# Designing a minibinder for ribosomal protein bS6

The target is the bacterial small ribosomal subunit protein bS6.

Target sequence: MKSYECMLVVNPETKKDELEKLFNKIETLIAKEGGTLEGLKEWGLRRLAYPIDKHKEAFYYILYFGASKNIIPELEGLLRISLPILRYMTTKKFELIKAKDNKKNKGTGSEDNVESEETASNPSEE

Starting binder sequence: SPERERYLLKIDYARLKLLEIIEFLKGTEYGEKAVKLAESFMKADPEENEKTFPKQFKEIMPDLFYYLFINN

In silico complex, binder last:
């Protein structure tokens, strides 16, 4: 079972009920593909680095999900055709809490080993 | 360019992870330094953050910095 995070950049004019329908679609697709939606963090309205469709701000979310097979192509296929979604970025979950706990003994010495797993999840994200 | 757009998305993600960690460290001296950094990044124009972000973020979260910007 692998854990993933997907950052969603969402059209700020999207109505609440439309957002709920979108997130229900996402959860349904993840479940259909054999994964599990583990959580959703709402980060609110934030400024964009450049305008997208005349919007200078967008709603930001991080979606947390797990799966034993690679379901990212299916998830991103849904996101790509979803009108409220302006941009998205999926990555494998980085263990921030573990890295914090290990800093006293190891520092940054093990990050080079992570690059091979990064390749497995990152080259497909363009 | 697609490469710059991807880089900016990585910056956005790193900012959110910094904020996530700050919620756990609030009330400590380390947490107060991280809060000031995150507030600076959030107030600044994202394009301006593109130029200064890696150095300051690397100082606080070196493992995530290398994961996102060097190995990815």
């Amino acid at each position: 079972m692998k854990s993933y995070e997907c950052m969603l950049v969402v059209n700020p004019e999207t109505k609440k009920d439309e957002l709920e329908k979108l997130f229900n679609k996402i959860e349904t697709l993840i479940a259909k593909e054999g994964g599990t939606l583990e959580g959703l963090k709402e980060w609110g309205l934030r400024r964009l680095a450049y305008p997208i469709d005349k919007h200078k701000e967008a709603f930001y979310y991080i979606l947390y999900f797990g799966a034993s097979k690679n379901i990212i192509p299916e998830l991103e296929g849904l996101l790509r055709i979803s009108l409220p979604i302006l941009r998205y970025m999926t990555t494998k979950k980085f263990e921030l809490i573990k890295a914090k706990d290990n800093k006293k003994n190891k520092g940054t010495g093990s990050e080079d080993n992570v690059e091979s797993e990064e390749t497995a999840s990152n080259p497909s994200e363009e | 360019s697609p490469e710059r757009e991807r880089y900016l998305l990585k910056i956005d993600y790193a900012r959110l992870k910094l904020l996530e960690i700050i919620e756990f460290l609030k009330g400590t001296e380390y947490g107060e330094k991280a809060v000031k950094l995150a507030e600076s990044f959030m107030k600044a124009d994202p394009e301006e953050n593109e130029k200064t972000f890696p150095k300051q973020f690397k100082e606080i979260m070196p493992d995530l910095f290398y994961y996102l910007f060097i190995n990815n």

All structures and binding outcomes here are computed predictions, not measurements.

## Candidate 1

Does the binder edit Y30R reduce affinity for the target?

Result: No, predicted affinity rises greatly, and this becomes the running best. In binder helix 2, Y30 has no stable target contact, whereas R30 reaches the target's I97. The binder repositions, bringing its L25 against I97 and its E20 against the target's L96. Better coverage of this hydrophobic target loop may explain the gain.

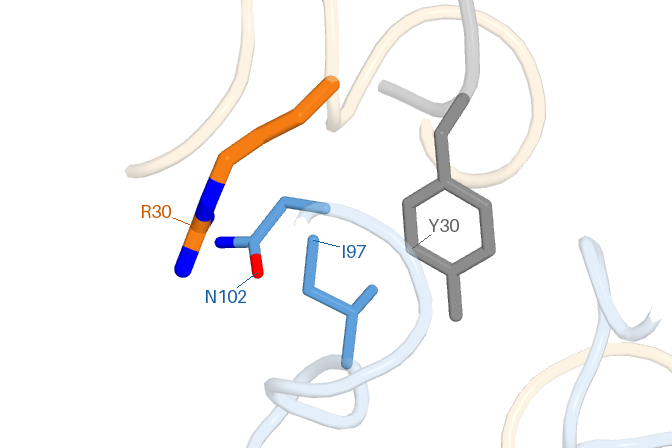
Y30R near target I97 and N102, with the old binder overlaid on the new pose (old side chain gray, new orange, target blue). Here and below, any dashes link polar atoms that lie close in one sampled model; the discussion ignores those that don't recur across predictions.

## Candidate 2

Do L16Y and I21M make the association less stable?

Result: Yes, the modelled association is less stable. In binder helix 1, L16 nestles among target M7, W43, R46, Y60 and I62. Tyrosine gains a hydrogen bond to target Y64 but leaves M7, R46 and Y60, perhaps because its ring is too bulky. Binder M21 also loosens the packing on target L96, so either edit could be responsible.

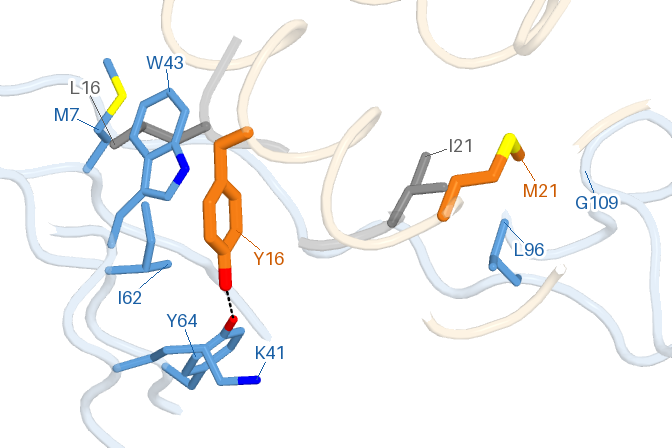
L16Y and I21M among target M7, W43, I62, Y64 and L96.

## Candidate 3

Where does a candidate with E5L, K17R, K33Q and I60S stand against the running best?

Result: Far behind in predicted binding, with no reliable placement on the target. In the running best, binder E5 and K17 form salt bridges with target R87 and E5, respectively, while binder K33 and I60 make little or no contact. Leucine cannot keep a salt bridge, but no single edit can be blamed.

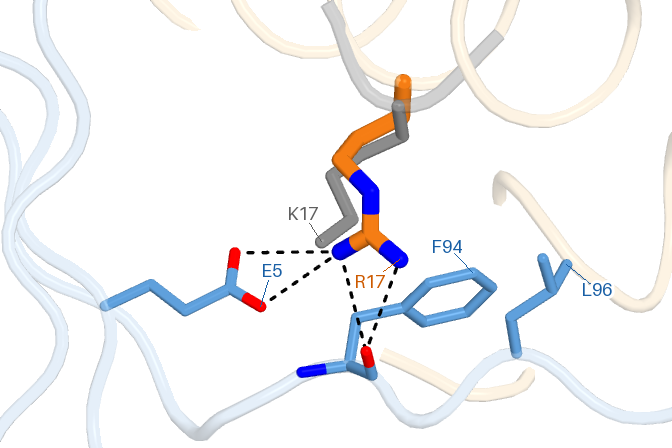
K17R near target E5, F94 and L96.

## Candidate 4

Would a candidate with D12P and D63E bind better or worse than the running best?

Result: Far worse, by prediction, and its position is uncertain. Binder D12 ordinarily touches target M7 and hydrogen-bonds to Y60, while binder D63 meets target F94 and K98. Proline lacks a backbone hydrogen-bond donor and may distort helix 1, though its effect is not isolated.

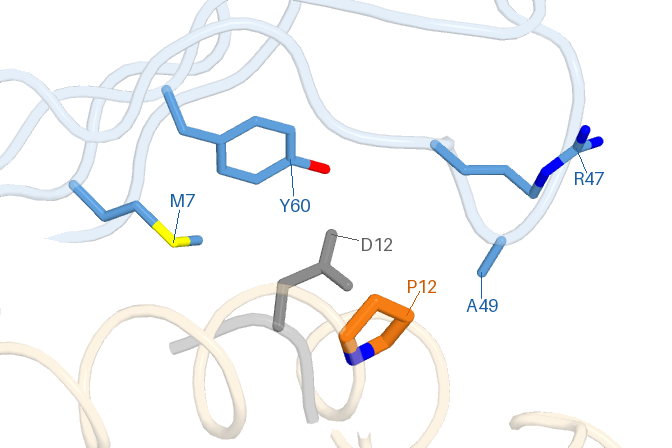
D12P overlaid on the earlier pose, near target M7, R47, A49 and Y60.

## Candidate 5

Are R6K, E23D, L25A and E59Q together favorable for binding?

Result: No, they are predicted to be very unfavorable. Shortening binder E23 removes its salt bridge to target K41 and its packing on W43. Binder A25 and R30 both lose target I97 as the pose changes. Binder positions 6 and 59 stay off the target, so the shortened side chains at 23 and 25 are the likelier causes.

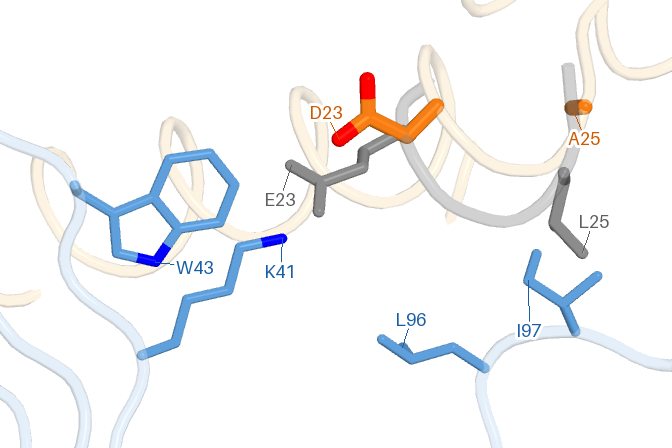
E23D and L25A near target K41, W43, L96 and I97.

## Candidate 6

In which direction does Y67F shift affinity?

Result: Predicted affinity drops sharply. In binder helix 4, Y67 lies against target T91, K92 and F94. Without its hydroxyl, the ring touches target M89 and F94, and the binder moves, separating its E20 from target Y64 and L96. The loss may reflect this wider rearrangement.

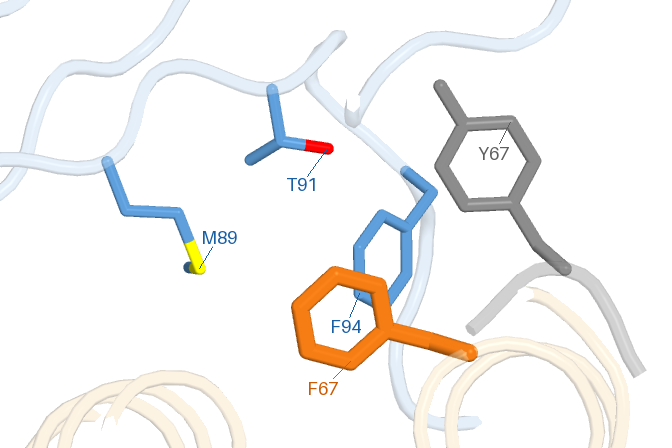
Y67F near target M89, T91 and F94, with the old binder overlaid on the new pose.

## Candidate 7

Do F24K, L25F, K26P and F57L reduce affinity?

Result: No, they raise predicted affinity, and all four enter the running best. Binder K24 largely gives up target L96, but F25, in the adjoining loop, covers both L96 and I97, where leucine reaches only I97. In the adjusted pose, binder L9 and K10 meet target M89. Binder positions 26 and 57 make no stable contact. The broader side chain at 25 plausibly helps, but it is not tested alone.

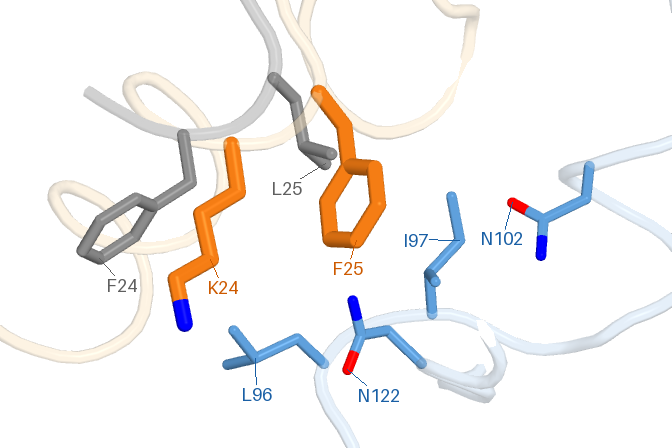
L25F and F24K near target L96 and I97.

## Candidate 8

Do G27D and R30D destabilize the association?

Result: Yes, its computed stability falls. Binder R30 packs against target L96 and I97 and hydrogen-bonds to the L96 backbone. Aspartate does neither, probably because it is short and cannot donate that bond. Binder loop position 27 stays off the target, although replacing its glycine could also matter.

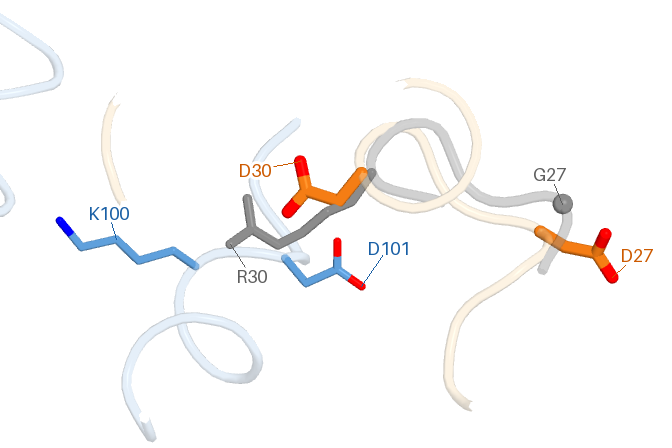
R30D and G27D near target K100 and D101, with the old binder overlaid on the new pose.

## Candidate 9

Where does a candidate with D12A and Y67F stand against the running best?

Result: Ahead in predicted binding, so both edits are kept. Binder A12 retains target M7 but gives up the hydrogen bond to Y60. Binder F67 loses a hydrogen bond to the target's K92 backbone, yet keeps its packing on T91, K92 and F94 and adds K93. Since Y67F alone fares badly in candidate 6, its effect may depend on the surrounding design, or helix-friendly alanine may outweigh its cost.

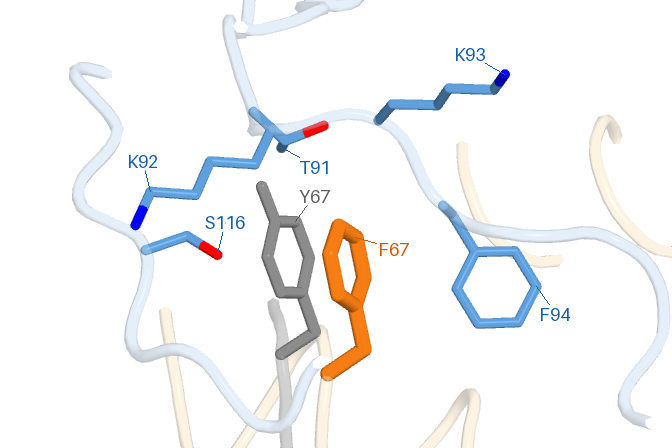
Y67F beside target T91, K92, K93 and F94.

## Candidate 10

Would Y13Q with N72S bind better or worse than the running best?

Result: Much worse, as modelled. Binder Y13 hydrogen-bonds to target E5 and rests on M7, I62 and M89. Glutamine bonds to target T91 instead and loses I62. Binder position 72 only grazes the target either way, which points to the missing aromatic ring and its hydroxyl as the likelier cause.

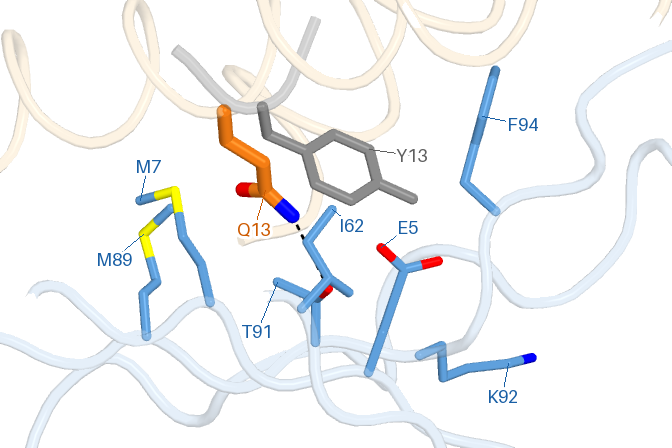
Y13Q among target E5, M7, I62, M89 and T91.

## Candidate 11

Is R30K a favorable edit for binding?

Result: It is predicted to be about neutral, and R30 stays. Lysine preserves the packing on target L96 and I97 and the backbone hydrogen bond, but drops the salt bridge to target D101. A long side chain with a donor at its tip seems to matter more than that bridge.

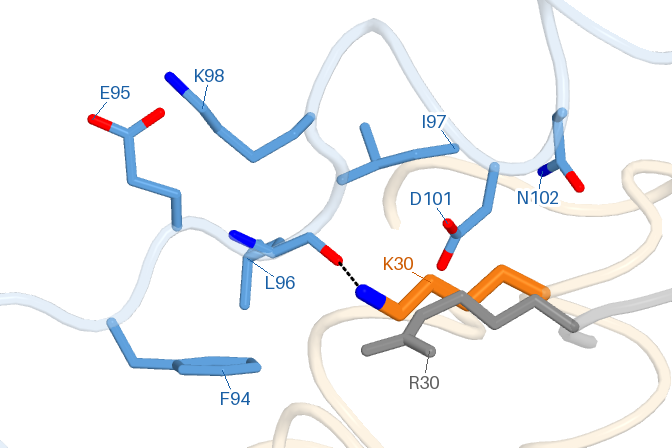
R30K near target L96, I97 and D101.

## Candidate 12

Which way does F25E move affinity?

Result: Downward, according to the prediction. Binder F25 covers target L96 and I97, whereas glutamate keeps only I97. A charged carboxylate is probably a poor substitute for a ring on this nonpolar patch.

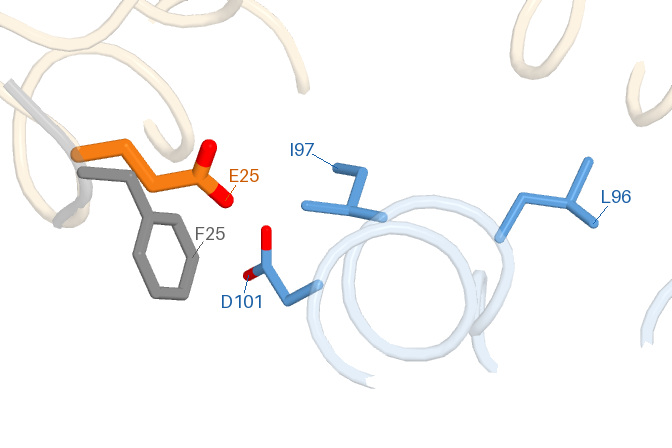
F25E near target L96, I97 and D101.

## Candidate 13

Do A12N, R15Y, P26K and S40D reduce affinity?

Result: Yes, predicted affinity falls. Binder N12 restores the hydrogen bond to target Y60, and R15Y removes a positive charge beside target R46. However, the pose changes, and binder L16 loses R46 while binder R30 loses its packing on target L96. Binder positions 26 and 40 remain out of contact. The lost packing may outweigh the local gains.

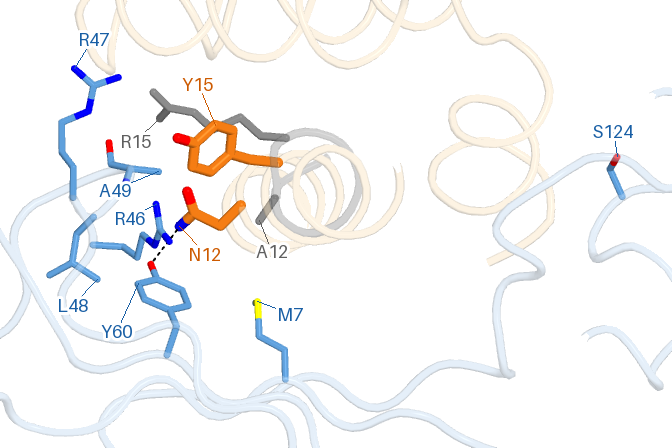
A12N and R15Y near target M7, R46, R47 and Y60.

## Candidate 14

Do A12N and D63E make the association less stable?

Result: Yes, it is predicted to be far less stable. Binder N12 again bonds to target Y60. In helix 4, binder E63 keeps target F94 but leaves K98, and the binder shifts. These modest contact changes do not explain so large a drop.

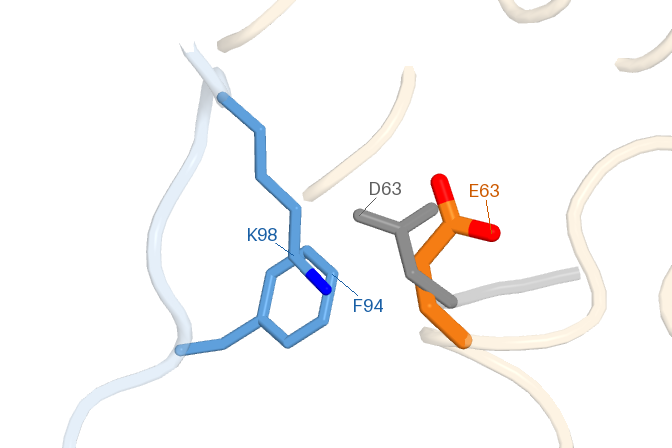
D63E beside target F94 and K98.

## Candidate 15

Where do E5D, L9F, Y13V and E23P leave the binder relative to the running best?

Result: Far behind in computed binding, without a dependable pose. All four edits replace contact residues in helix 1: binder E5 bonds to target Y50, binder L9 and Y13 cover target M7 and M89, and binder E23 pairs with target K41. Altered side-chain sizes and a helix-disrupting proline could each contribute.

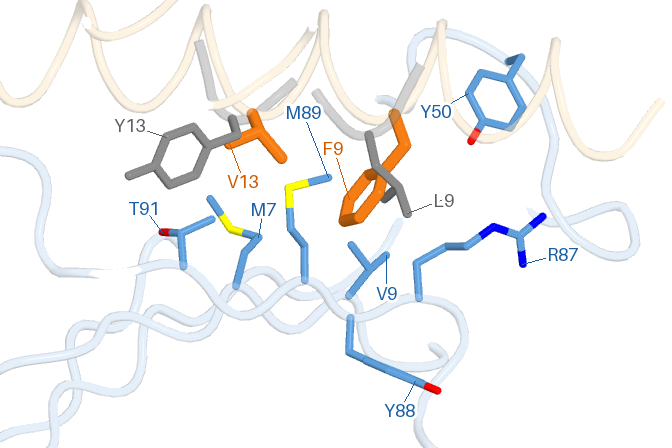
L9F and Y13V near target M7, R87 and M89.

## Candidate 16

Would the L19A candidate bind better or worse than the running best?

Result: Neither; predicted binding is about the same, and L19 stays. Despite a change in pose, alanine still touches target W43 as leucine does, suggesting that this helix 1 position needs little bulk.

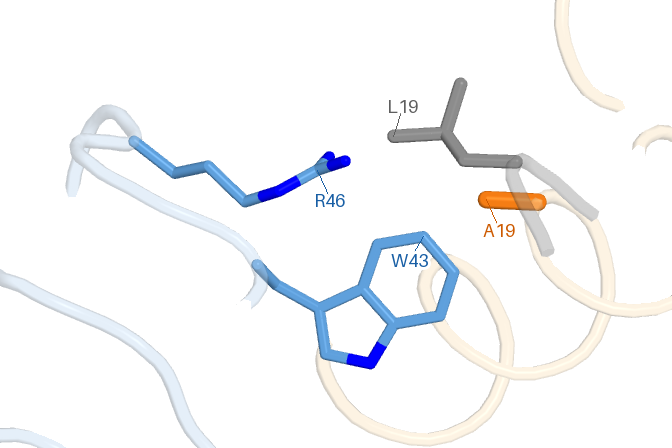
L19A beside target W43 and R46.

## Candidate 17

Is the combination of L8V, D45L, D63S and F67M favorable for binding?

Result: No, the prediction is strongly unfavorable. Binder V8 keeps target A49 and Y50, and binder position 45 stays clear. Binder S63 loses target K98, while binder M67 retains only F94 of the target stretch from T91 to F94. Losing the flat ring may be costly, but the edits cannot be separated.

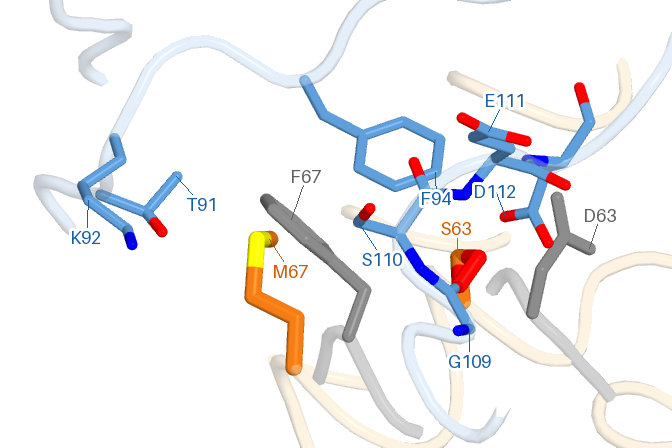
D63S and F67M near target T91, K92, F94 and D112, with the old binder overlaid on the new pose.

## Candidate 18

In which direction do F25G, R30K, K43E and F67Y shift affinity?

Result: Steeply downward, as computed. Binder positions 25 and 30 both let go of target L96 and I97. Binder Y67 hydrogen-bonds to target T91 and the K92 backbone, and binder position 43 remains uninvolved. Because R30K alone is about neutral, removing the side chain at 25 is a plausible cause.

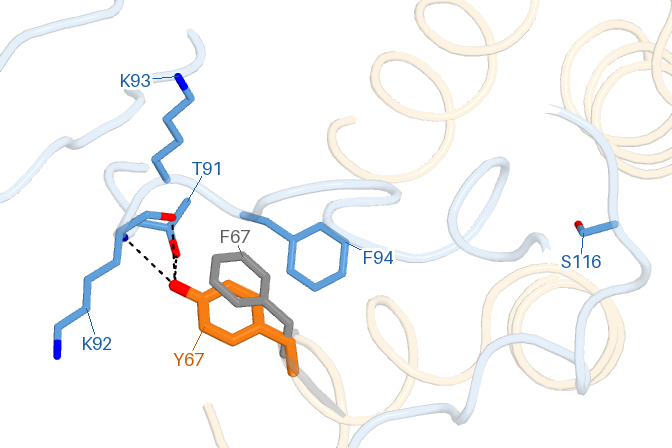
F67Y beside target T91, K92, K93 and F94.

## Candidate 19

Do L19G and L64S reduce affinity?

Result: Yes, predicted affinity falls greatly. The binder's L19 and L64 rest on target W43 and F94, respectively, but their replacements only brush those rings. Binder K17 and D63 also lose F94. Alanine is tolerated at 19, so the cause may be glycine's flexibility, the lost hydrophobic side chain at 64, or both.

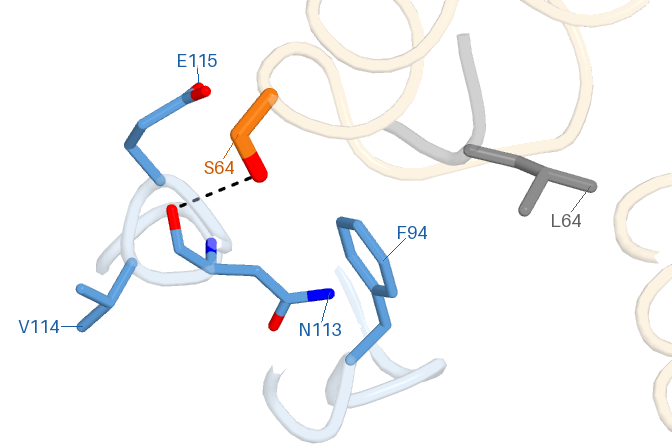
L64S near target F94, with the old binder overlaid on the new pose.

## What this target wants from a binder

The overall best is candidate 9, predicted to bind far better than the start. It carries D12A, F24K, L25F, K26P, Y30R, F57L and Y67F.

Final binder sequence: SPERERYLLKIAYARLKLLEIIEKFPGTERGEKAVKLAESFMKADPEENEKTFPKQLKEIMPDLFYFLFINN

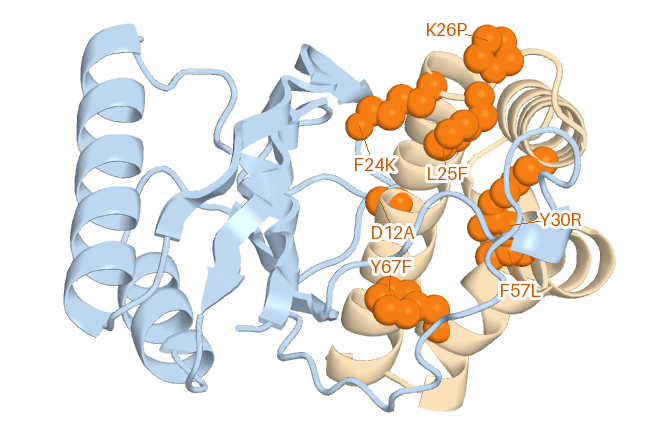
The final complex, with the target pale blue, the binder pale orange and side chains that differ from the start as orange spheres.

The predictions favor a helix laid across the target's strands, with binder L9, Y13 and L16 covering the surface formed by target M7, W43, I62 and M89. Around them, binder K17 and E23 pair with target E5 and K41. Alanine appears sufficient at binder positions 12 and 19.

They also favor covering the target loop from F94 to I97. Target L96 and I97 suit a large hydrophobic residue at binder position 25 and arginine or lysine at 30. Target F94 is best served here by leucine at binder position 64 and an aromatic ring at 67, where the choice between tyrosine and phenylalanine may depend on context.

The predictions disfavor acidic residues at binder positions 25 and 30. Candidates with proline or glycine within helix 1, or a smaller residue at 13, also fare poorly, although those edits always come with others. New hydrogen bonds repeatedly fail to rescue candidates that lose packing, so the predictions favor preserving hydrophobic coverage first.